Q: A phenylalanine sits in a loop of the target, a bacterial cupin fold metalloprotein of the WbuC family, with a tyrosine and a proline nearby. What does a 65-residue helical minibinder need to suit this site?

The target is: MKLITFGMVDELIAKAGATSRLRINHNIHESLSDPVQRLFIAAWRSSYFRPHRHPEKSEFAIVIRGLFDVIFFDDDGVVTERISAGPGTDTFAMEIPAGRYHTWIPMAEQSVFFEVKAGPYDPAASLLFAPWSPAEGTAQVKEFQAWLHTARIGERIL

The starting binder is: MKMTPADKRRIFELFYKYMNEGKLSPAEERELDRLIRKYLGMSWREVAKLLDLIGLEEFAERYIN

Here is the predicted structure of the unmutated complex.
């Protein structure tokens, strides 16, 4: 039996703040081969989630703390939807369709979401990065991330 | 040298554990260091710093794929 407490979520947030990426996962499943992948993600406002898609698998997510904007894009990087999700909004959970480019933008200083998806998970193949997005850890991320915070439907990064 | 499927799975399992738990046992570190040196010519210490900076999926894209 695994019990998840609010104290554990607070600890996860603190750990996220001490990382270079300003985010951390807490996996409830034991391994990449688990048929039900389920995890918490804690992120601070400046954490960069590189836009990506999951070619074959949808993801179900619940925002339990803070606030995220979830942005969807077409294949060319044009913003097609922007959805605010969190306990203080009307939308606190969503299913992200397979094949759709998207990203998570932490809008509160500290935020956490829970995610469920079908396994197994292959880090080399289960996620395809958007080719127009800068790779994490590159100089271009700062400008791109600034744009993401204010990007509106119909806009594309130049 | 091409990475065997079994070694690739084991490397990703150990990377995944590290990213989730923040550490590995001494035995796991030695095993992973051996595998990383064999295929990538890098030490586990070097790879751990990269994983901390860019994460598992970006590392896989850049160094494994």
């Amino acid at each position: 039996m695994k019990l998840i407490t609010f104290g554990m979520v607070d600890e996860l947030i603190a750990k996220a703040g001490a990382t270079s990426r300003l985010r951390i996962n807490h996996n409830i499943h034991e391994s990449l081969s688990d048929p039900v992948q389920r995890l918490f993600i804690a992120a601070w406002r400046s954490s960069y989630f590189r836009p990506h898609r999951h070619p074959e698998k949808s993801e179900f997510a619940i925002v339990i703390r803070g606030l995220f904007d979830v942005i969807f894009f077409d294949d060319d990087g044009v913003v097609t939807e922007r959805i605010s999700a969190g306990p203080g909004t009307d939308t606190f959970a969503m299913e992200i369709p397979a094949g759709r480019y998207h990203t998570w933008i932490p809008m509160a200083e500290q935020s956490v979401f829970f995610e469920v998806k079908a396994g197994p998970y292959d880090p080399a193949a289960s996620l395809l990065f958007a080719p127009w997005s800068p790779a994490e850890g590159t100089a271009q991320v700062k400008e791109f991330q600034a744009w993401l915070h204010t990007a509106r439907i119909g806009e594309r990064i130049l | 040298m091409k990475m065997t499927p079994a070694d690739k799975r084991r490397i990703f399992e150990l990377f995944y554990k590290y990213m989730n738990e923040g550490k590995l046992s001494p035995a796991e570190e030695r095993e992973l260091d051996r595998l990383i040196r064999k295929y990538l010519g890098m030490s586990w210490r070097e790879v751990a710093k990269l994983l901390d900076l860019i994460g598992l999926e970006e590392f896989a894209e850049r160094y494994i794929n």

A: Each design can be compared with its parent, the best binder up to that point. All structures and binding effects here come from computation, not measurement.

Q: Does the binder with I54D/L56Q/E58I still hold onto the target as well as before?

A: No, it is predicted to hold on far less well. In the parent, E58 forms a salt bridge with target R50, L56 rests against target P123, and I54 grazes the surface. The variant cannot be placed reliably. Losing the charge pair may contribute, but no change is isolated.

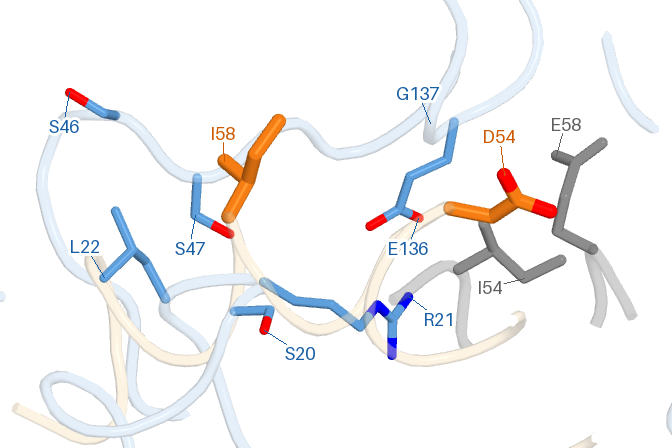
I54D and E58I overlaid on the parent's pose near target R21 and E136, with old side chains gray, new ones orange and target residues blue. In every panel, a dashed line is a polar contact in that particular model; the text follows the consensus of the predictions, so the two can differ.

Q: Does L53A/I54L/L56Y compromise binding relative to the parent?

A: Yes, predicted binding suffers badly. Binder L53 and I54 only skim the target around R21 and E136, while L56 meets target P123. Tyrosine may be too bulky there, though no dependable structure shows it.

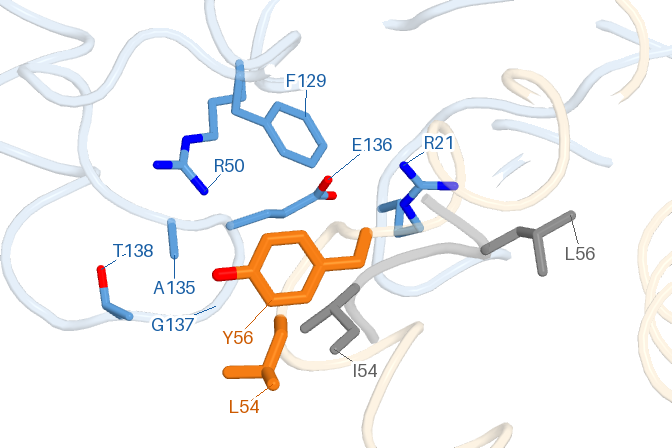
I54L and L56Y overlaid on the parent's pose, with target R21, F129 and E136.

Q: Is N20A/G55W/E57M an improvement or a regression?

A: A large predicted regression, with no settled pose. The new side chains cannot reproduce the hydrogen bonds from N20 to target N27 and from E57 to target Y121. Tryptophan might also strain the binder's loop at G55.

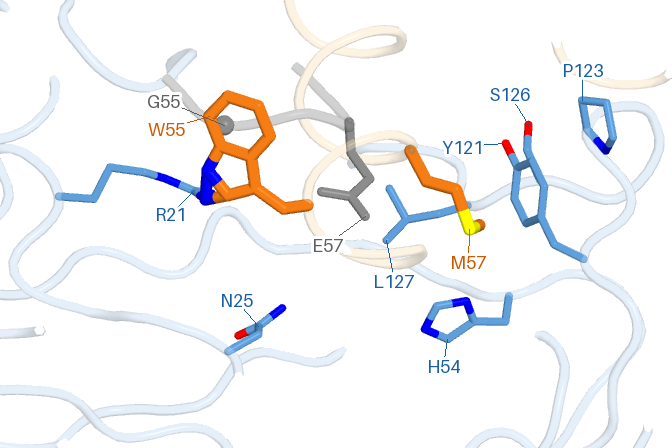
E57M and G55W with target R21, Y121 and P123.

Q: Does F12Y/D52N/E57D hold on as well as the parent?

A: No, its modelled hold is far weaker and its placement uncertain. F12, which lies against target P123 and A124, gains a hydroxyl, and peripheral D52 loses its charge. E57, the partner of target Y121, becomes shorter. Any of these could matter.

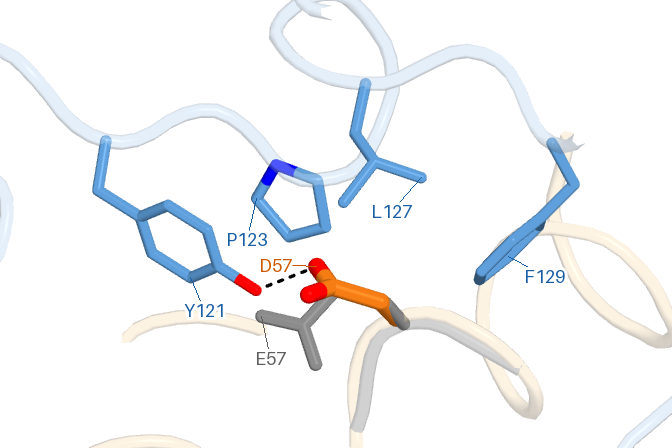
E57D with target Y121, P123, L127 and F129.

Q: Does N20E/L53A/E61L compromise binding?

A: Yes, severely in the prediction, which finds no convincing arrangement. Glutamate lacks the hydrogen bond donor that N20 offers target N27, a possible cause. The marginal L53 and the contact between E61 and target F129 are altered too.

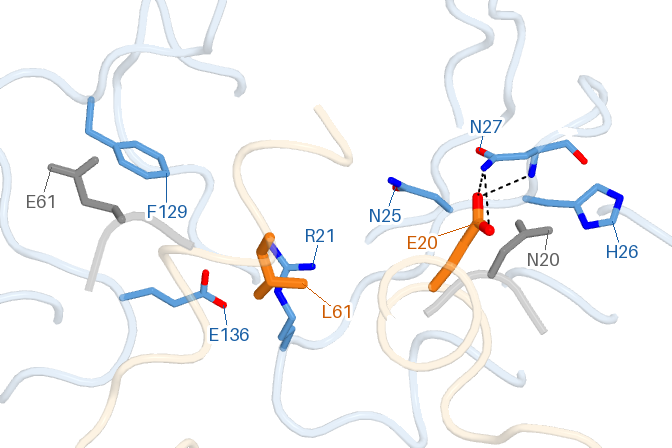
N20E and E61L with target N25, N27 and F129.

Q: For binding, is K8R/L32A/L56I an improvement or a regression?

A: A predicted improvement, and it becomes the parent. K8 only brushes target A124, whereas R8 forms a salt bridge with target D122, plausibly helped by arginine's reach. I56 keeps the contact with target P123, and binder position 32 stays off the interface. E13 also gains contacts with target S31 and L32, while N65 stops resting against target A124.

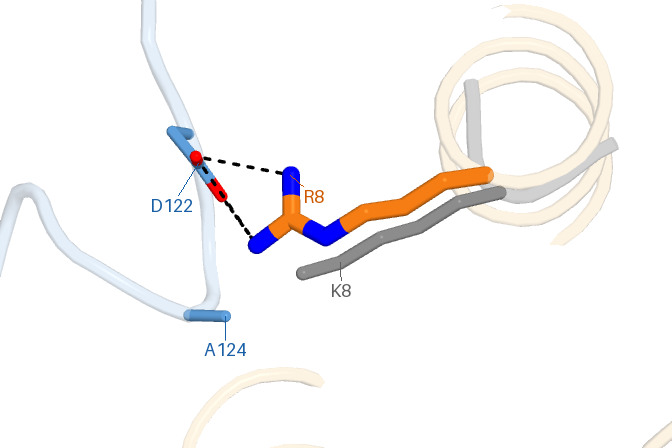
K8R with target D122 and A124.

Q: Does N20S/L53F/E57D hold on as well as this new parent?

A: No, it is expected to hold on less well. S20 loses the hydrogen bond to the target's N27 backbone, perhaps being too short. D57 still bonds to target Y121 but no longer lies against it or P123. F53 gains contact with target G137, while E13 loses part of its hold.

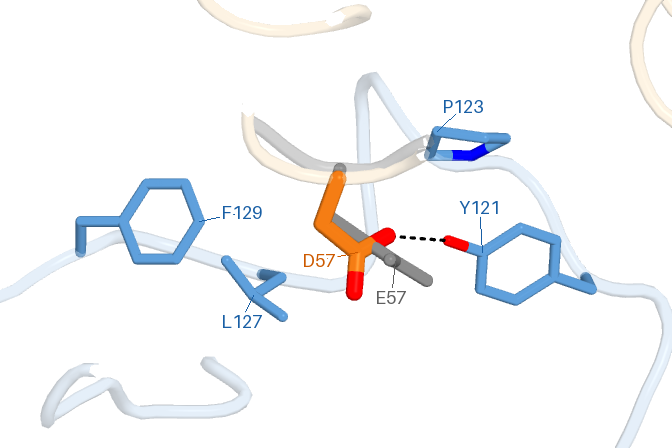
E57D with target Y121, P123, L127 and F129.

Q: Does D52Q/I54T/R62H compromise binding?

A: Yes, computed binding drops sharply, leaving no trustworthy pose. In the parent, the D52 backbone bonds to target S20, I54 is marginal, and R62 bonds to the target's E136 backbone. Histidine may not reach that far.

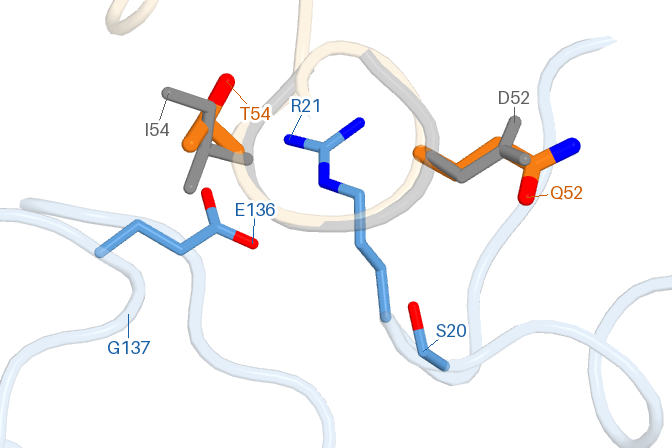
I54T and D52Q overlaid on the parent's pose near target S20, R21 and E136.

Q: Is E13Q/L53Q/E58N a gain or a loss?

A: A large predicted loss. Q13 gives up the hold on target S31 and L32, and Q53 remains peripheral. N58 trades the salt bridge with target R50 for a hydrogen bond and leaves target A135. New links from E61 to target R50 and from the I54 backbone to target R21 apparently cannot compensate.

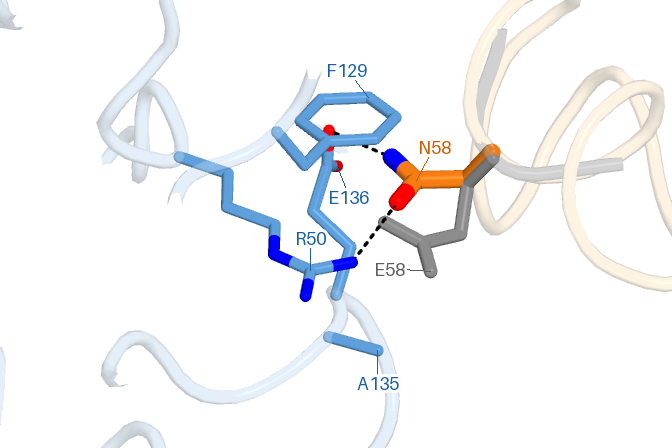
E58N with target R50, F129, A135 and E136.

Q: Does Y16A/E58Q/E61F still hold on as well?

A: Yes, about as well by prediction, and the parent stays. A16 loses the hydrogen bonds to target N27 and H29 but still touches target L32. Q58 hydrogen-bonds to target R50 and keeps glutamate's other contacts, while F61 meets target F129 as E61 does. Length and polarity may matter more than charge at position 58, though effects could be cancelling.

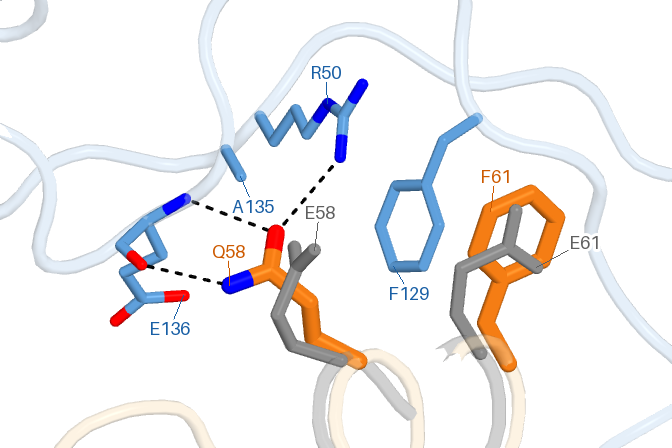
E58Q and E61F with target R50, F129 and E136.

Q: Does K38R/L53E/E58I compromise binding?

A: Yes, it is predicted to bind far worse, with no clear pose. K38 has no steady target contact and L53 very little. Suspicion therefore falls on I58, which offers target R50 no polar partner.

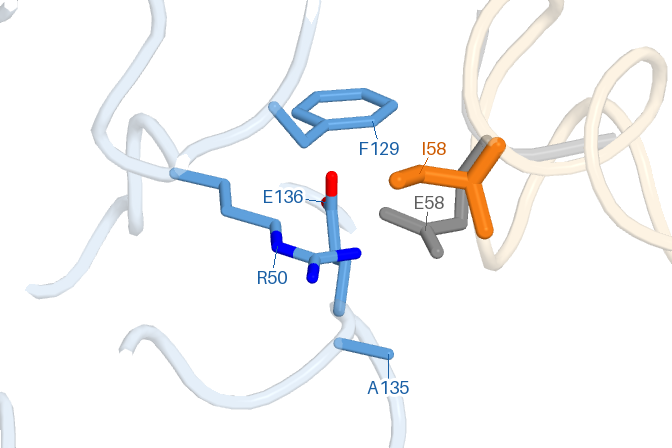
E58I overlaid on the parent's pose near target R50 and F129.

Q: Is E13D/I56L/R62I an improvement or a regression?

A: A steep computed regression, without a reliable structure. Leucine at 56 already fits target P123 in the starting binder. Shortening E13 and replacing R62 seem likelier causes, since they bond to the target backbone at L32 and E136, respectively.

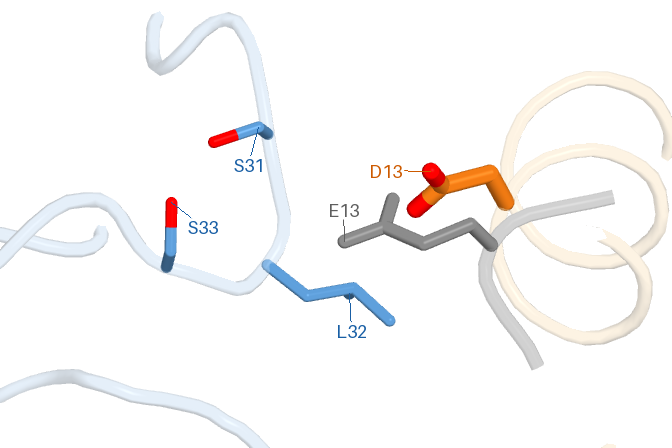
E13D with target S31, L32 and S33.

Q: Does F12Y/D52E/I56F keep the parent's hold?

A: No, its predicted hold is much weaker. Y12 keeps target P123 but loses A124, and E52 retains the backbone bond to target S20. F56 touches target L32 as well as P123, while E13 loses target S31 and L32. The larger side chains may be displacing the binder's first helix.

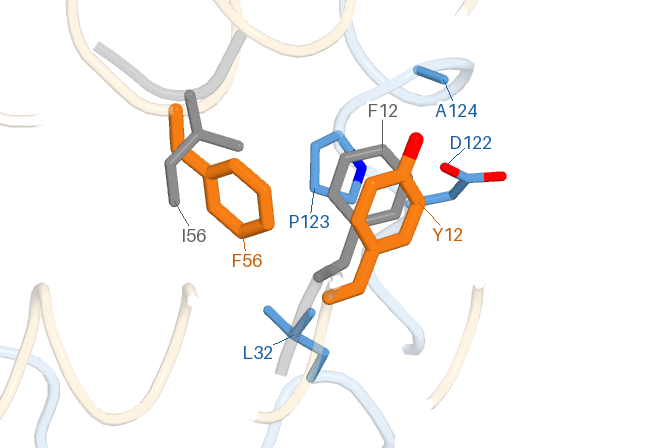
F12Y and I56F with target L32, P123 and A124.

Q: Does L53F/E57Q/A60G compromise binding?

A: Yes, heavily in the model, and its position is unresolved. Besides enlarging L53, it neutralizes E57 beside target Y121 and removes the A60 methyl group that meets target A124. Glycine may also loosen the helix.

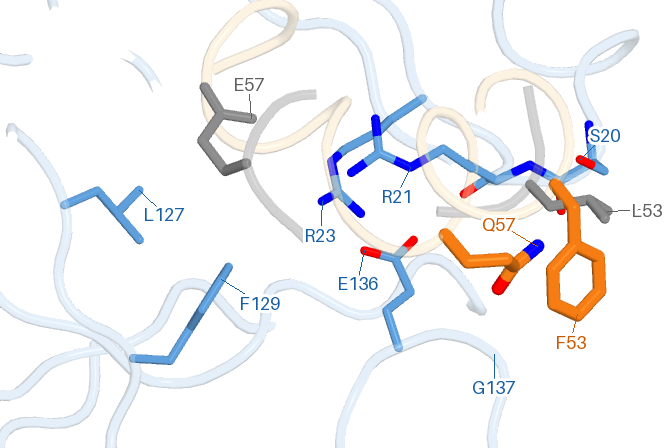
E57Q and L53F overlaid on the parent's pose near target R21, L127 and F129.

Q: Is F12I/I54A/E61R a step forward or back?

A: A long step back in predicted binding, with no credible pose. The F12 ring against target P123 and A124 disappears, and I54 shrinks. Arginine replaces E61 beside target F129, where target R50 might repel it.

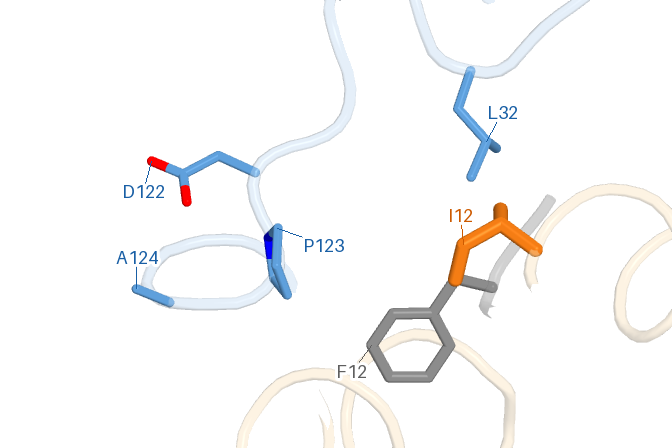
F12I with target L32, P123 and A124.

Q: Does E13A/I54D/E58I hold on as well as before?

A: No, it is computed to hold on far less well and cannot be positioned confidently. It removes the groups that bond to target R50 and the target's L32 backbone. A charge in place of I54 could also disturb the binder's fold.

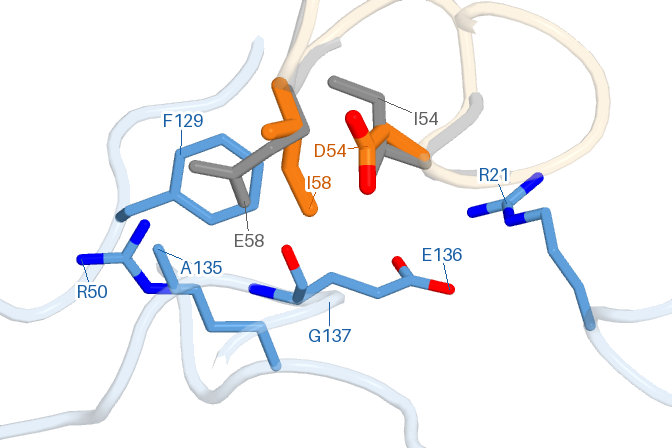
E58I and I54D overlaid on the parent's pose near target R21, R50 and F129.

Q: Does F12I/E13K/D52E compromise binding?

A: Yes, predicted binding is far poorer and the pose indefinite. Position 52 bonds to target S20 through its backbone, which glutamate can also do. Likelier causes are losing the ring at target P123 and reversing the charge beside target S31 and L32.

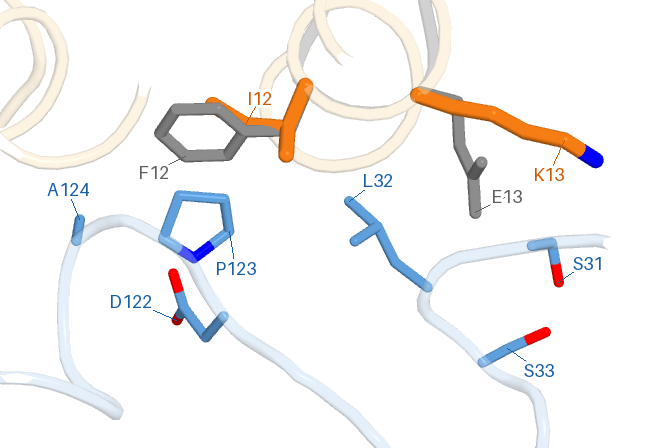
F12I and E13K overlaid on the parent's pose near target S31, L32 and P123.

Q: Is M19Q/L53E/E61H an improvement or a regression?

A: A modelled improvement, and it becomes the parent. Where E61 meets only target F129, H61 also nestles against target A124 and L127 and hydrogen-bonds to their backbones. A small polar ring seems to suit this loop. Q19 replaces a glancing contact at target R21 with a bond to the target's N25 backbone, so credit may be shared. E53 stays peripheral, and Y16 loses target N27.

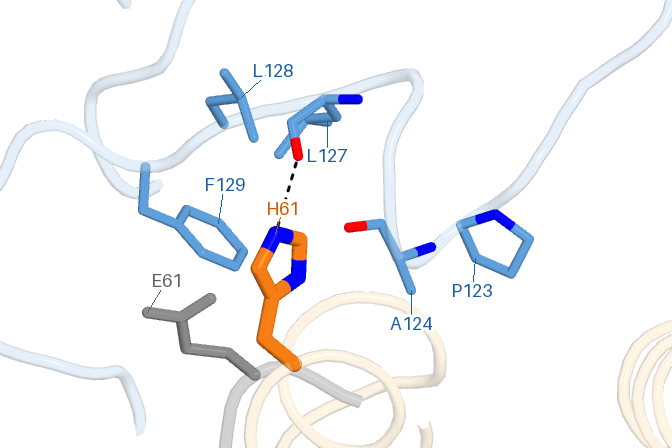
E61H with target A124, L127 and F129.

Q: Does I11A/Y16Q/I36S hold on as well as that parent?

A: Yes, and it is predicted to hold on better, so these changes are kept. Y16 leans on target L32 and P123, whereas Q16 keeps L32 and restores a hydrogen bond to target N27, plausibly a good amide pairing. Binder positions 11 and 36 make no steady target contact before or after, but could act indirectly. E57 gains contact with target Y121 and L127, and N20 settles against target N25 as Q19 lets go.

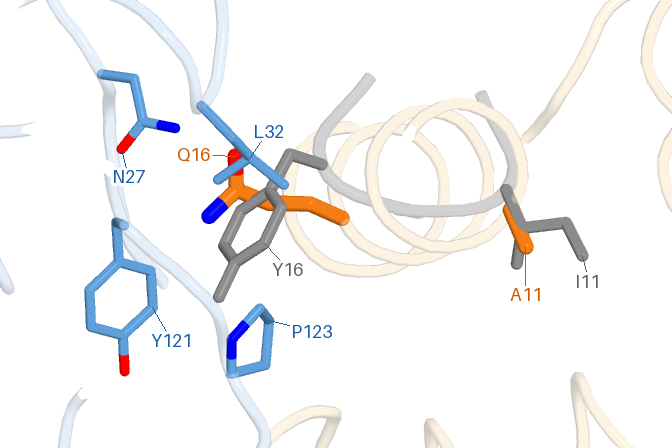
Y16Q and I11A with target N27, L32, Y121 and P123.

Q: Which design is best overall?

A: The one carrying K8R/I11A/Y16Q/M19Q/L32A/I36S/L53E/L56I/E61H. It is predicted to bind far better than the start, with a confidently modelled interface.

Its sequence is: MKMTPADRRRAFELFQKYQNEGKLSPAEEREADRLSRKYLGMSWREVAKLLDEIGIEEFAHRYIN

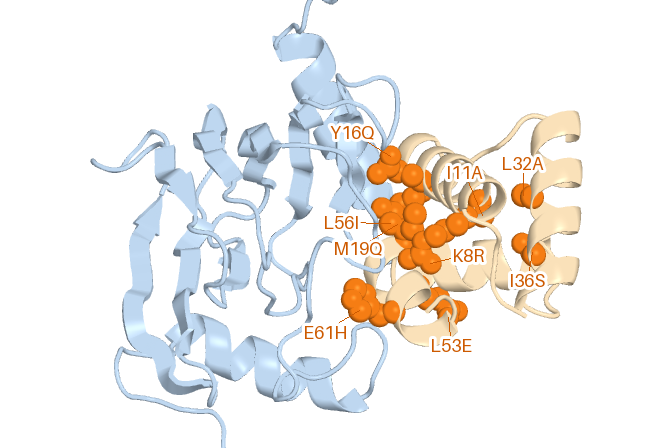
The whole final complex, with the target pale blue, the binder pale orange and side chains that differ from the start as orange spheres.

Q: What does this target want from a binder?

A: The predictions favor close coverage of the target loop from Y121 to F129. Binder F12, I56 and A60 surround target P123 with nonpolar surface, and arginine at 8 pairs with target D122. Glutamate at 57 bonds to target Y121, while histidine at 61 meets both target F129 and the loop's backbone.

Around that loop, they favor glutamate at 58 for target R50, with glutamine apparently tolerated, glutamate at 13 for target S31 and L32, and glutamine at 16 for target N27. Binder N20 and the D52 backbone add contacts with target N25 and S20.

They disfavor designs that replace binder F12, E13, N20 or E57, put an aromatic ring at 56, or use isoleucine or asparagine at 58. Designs replacing D52, I54 or R62 also fare badly, although the contacts of I54 do not explain why. Because the changes always come in groups, each of these preferences remains an inference.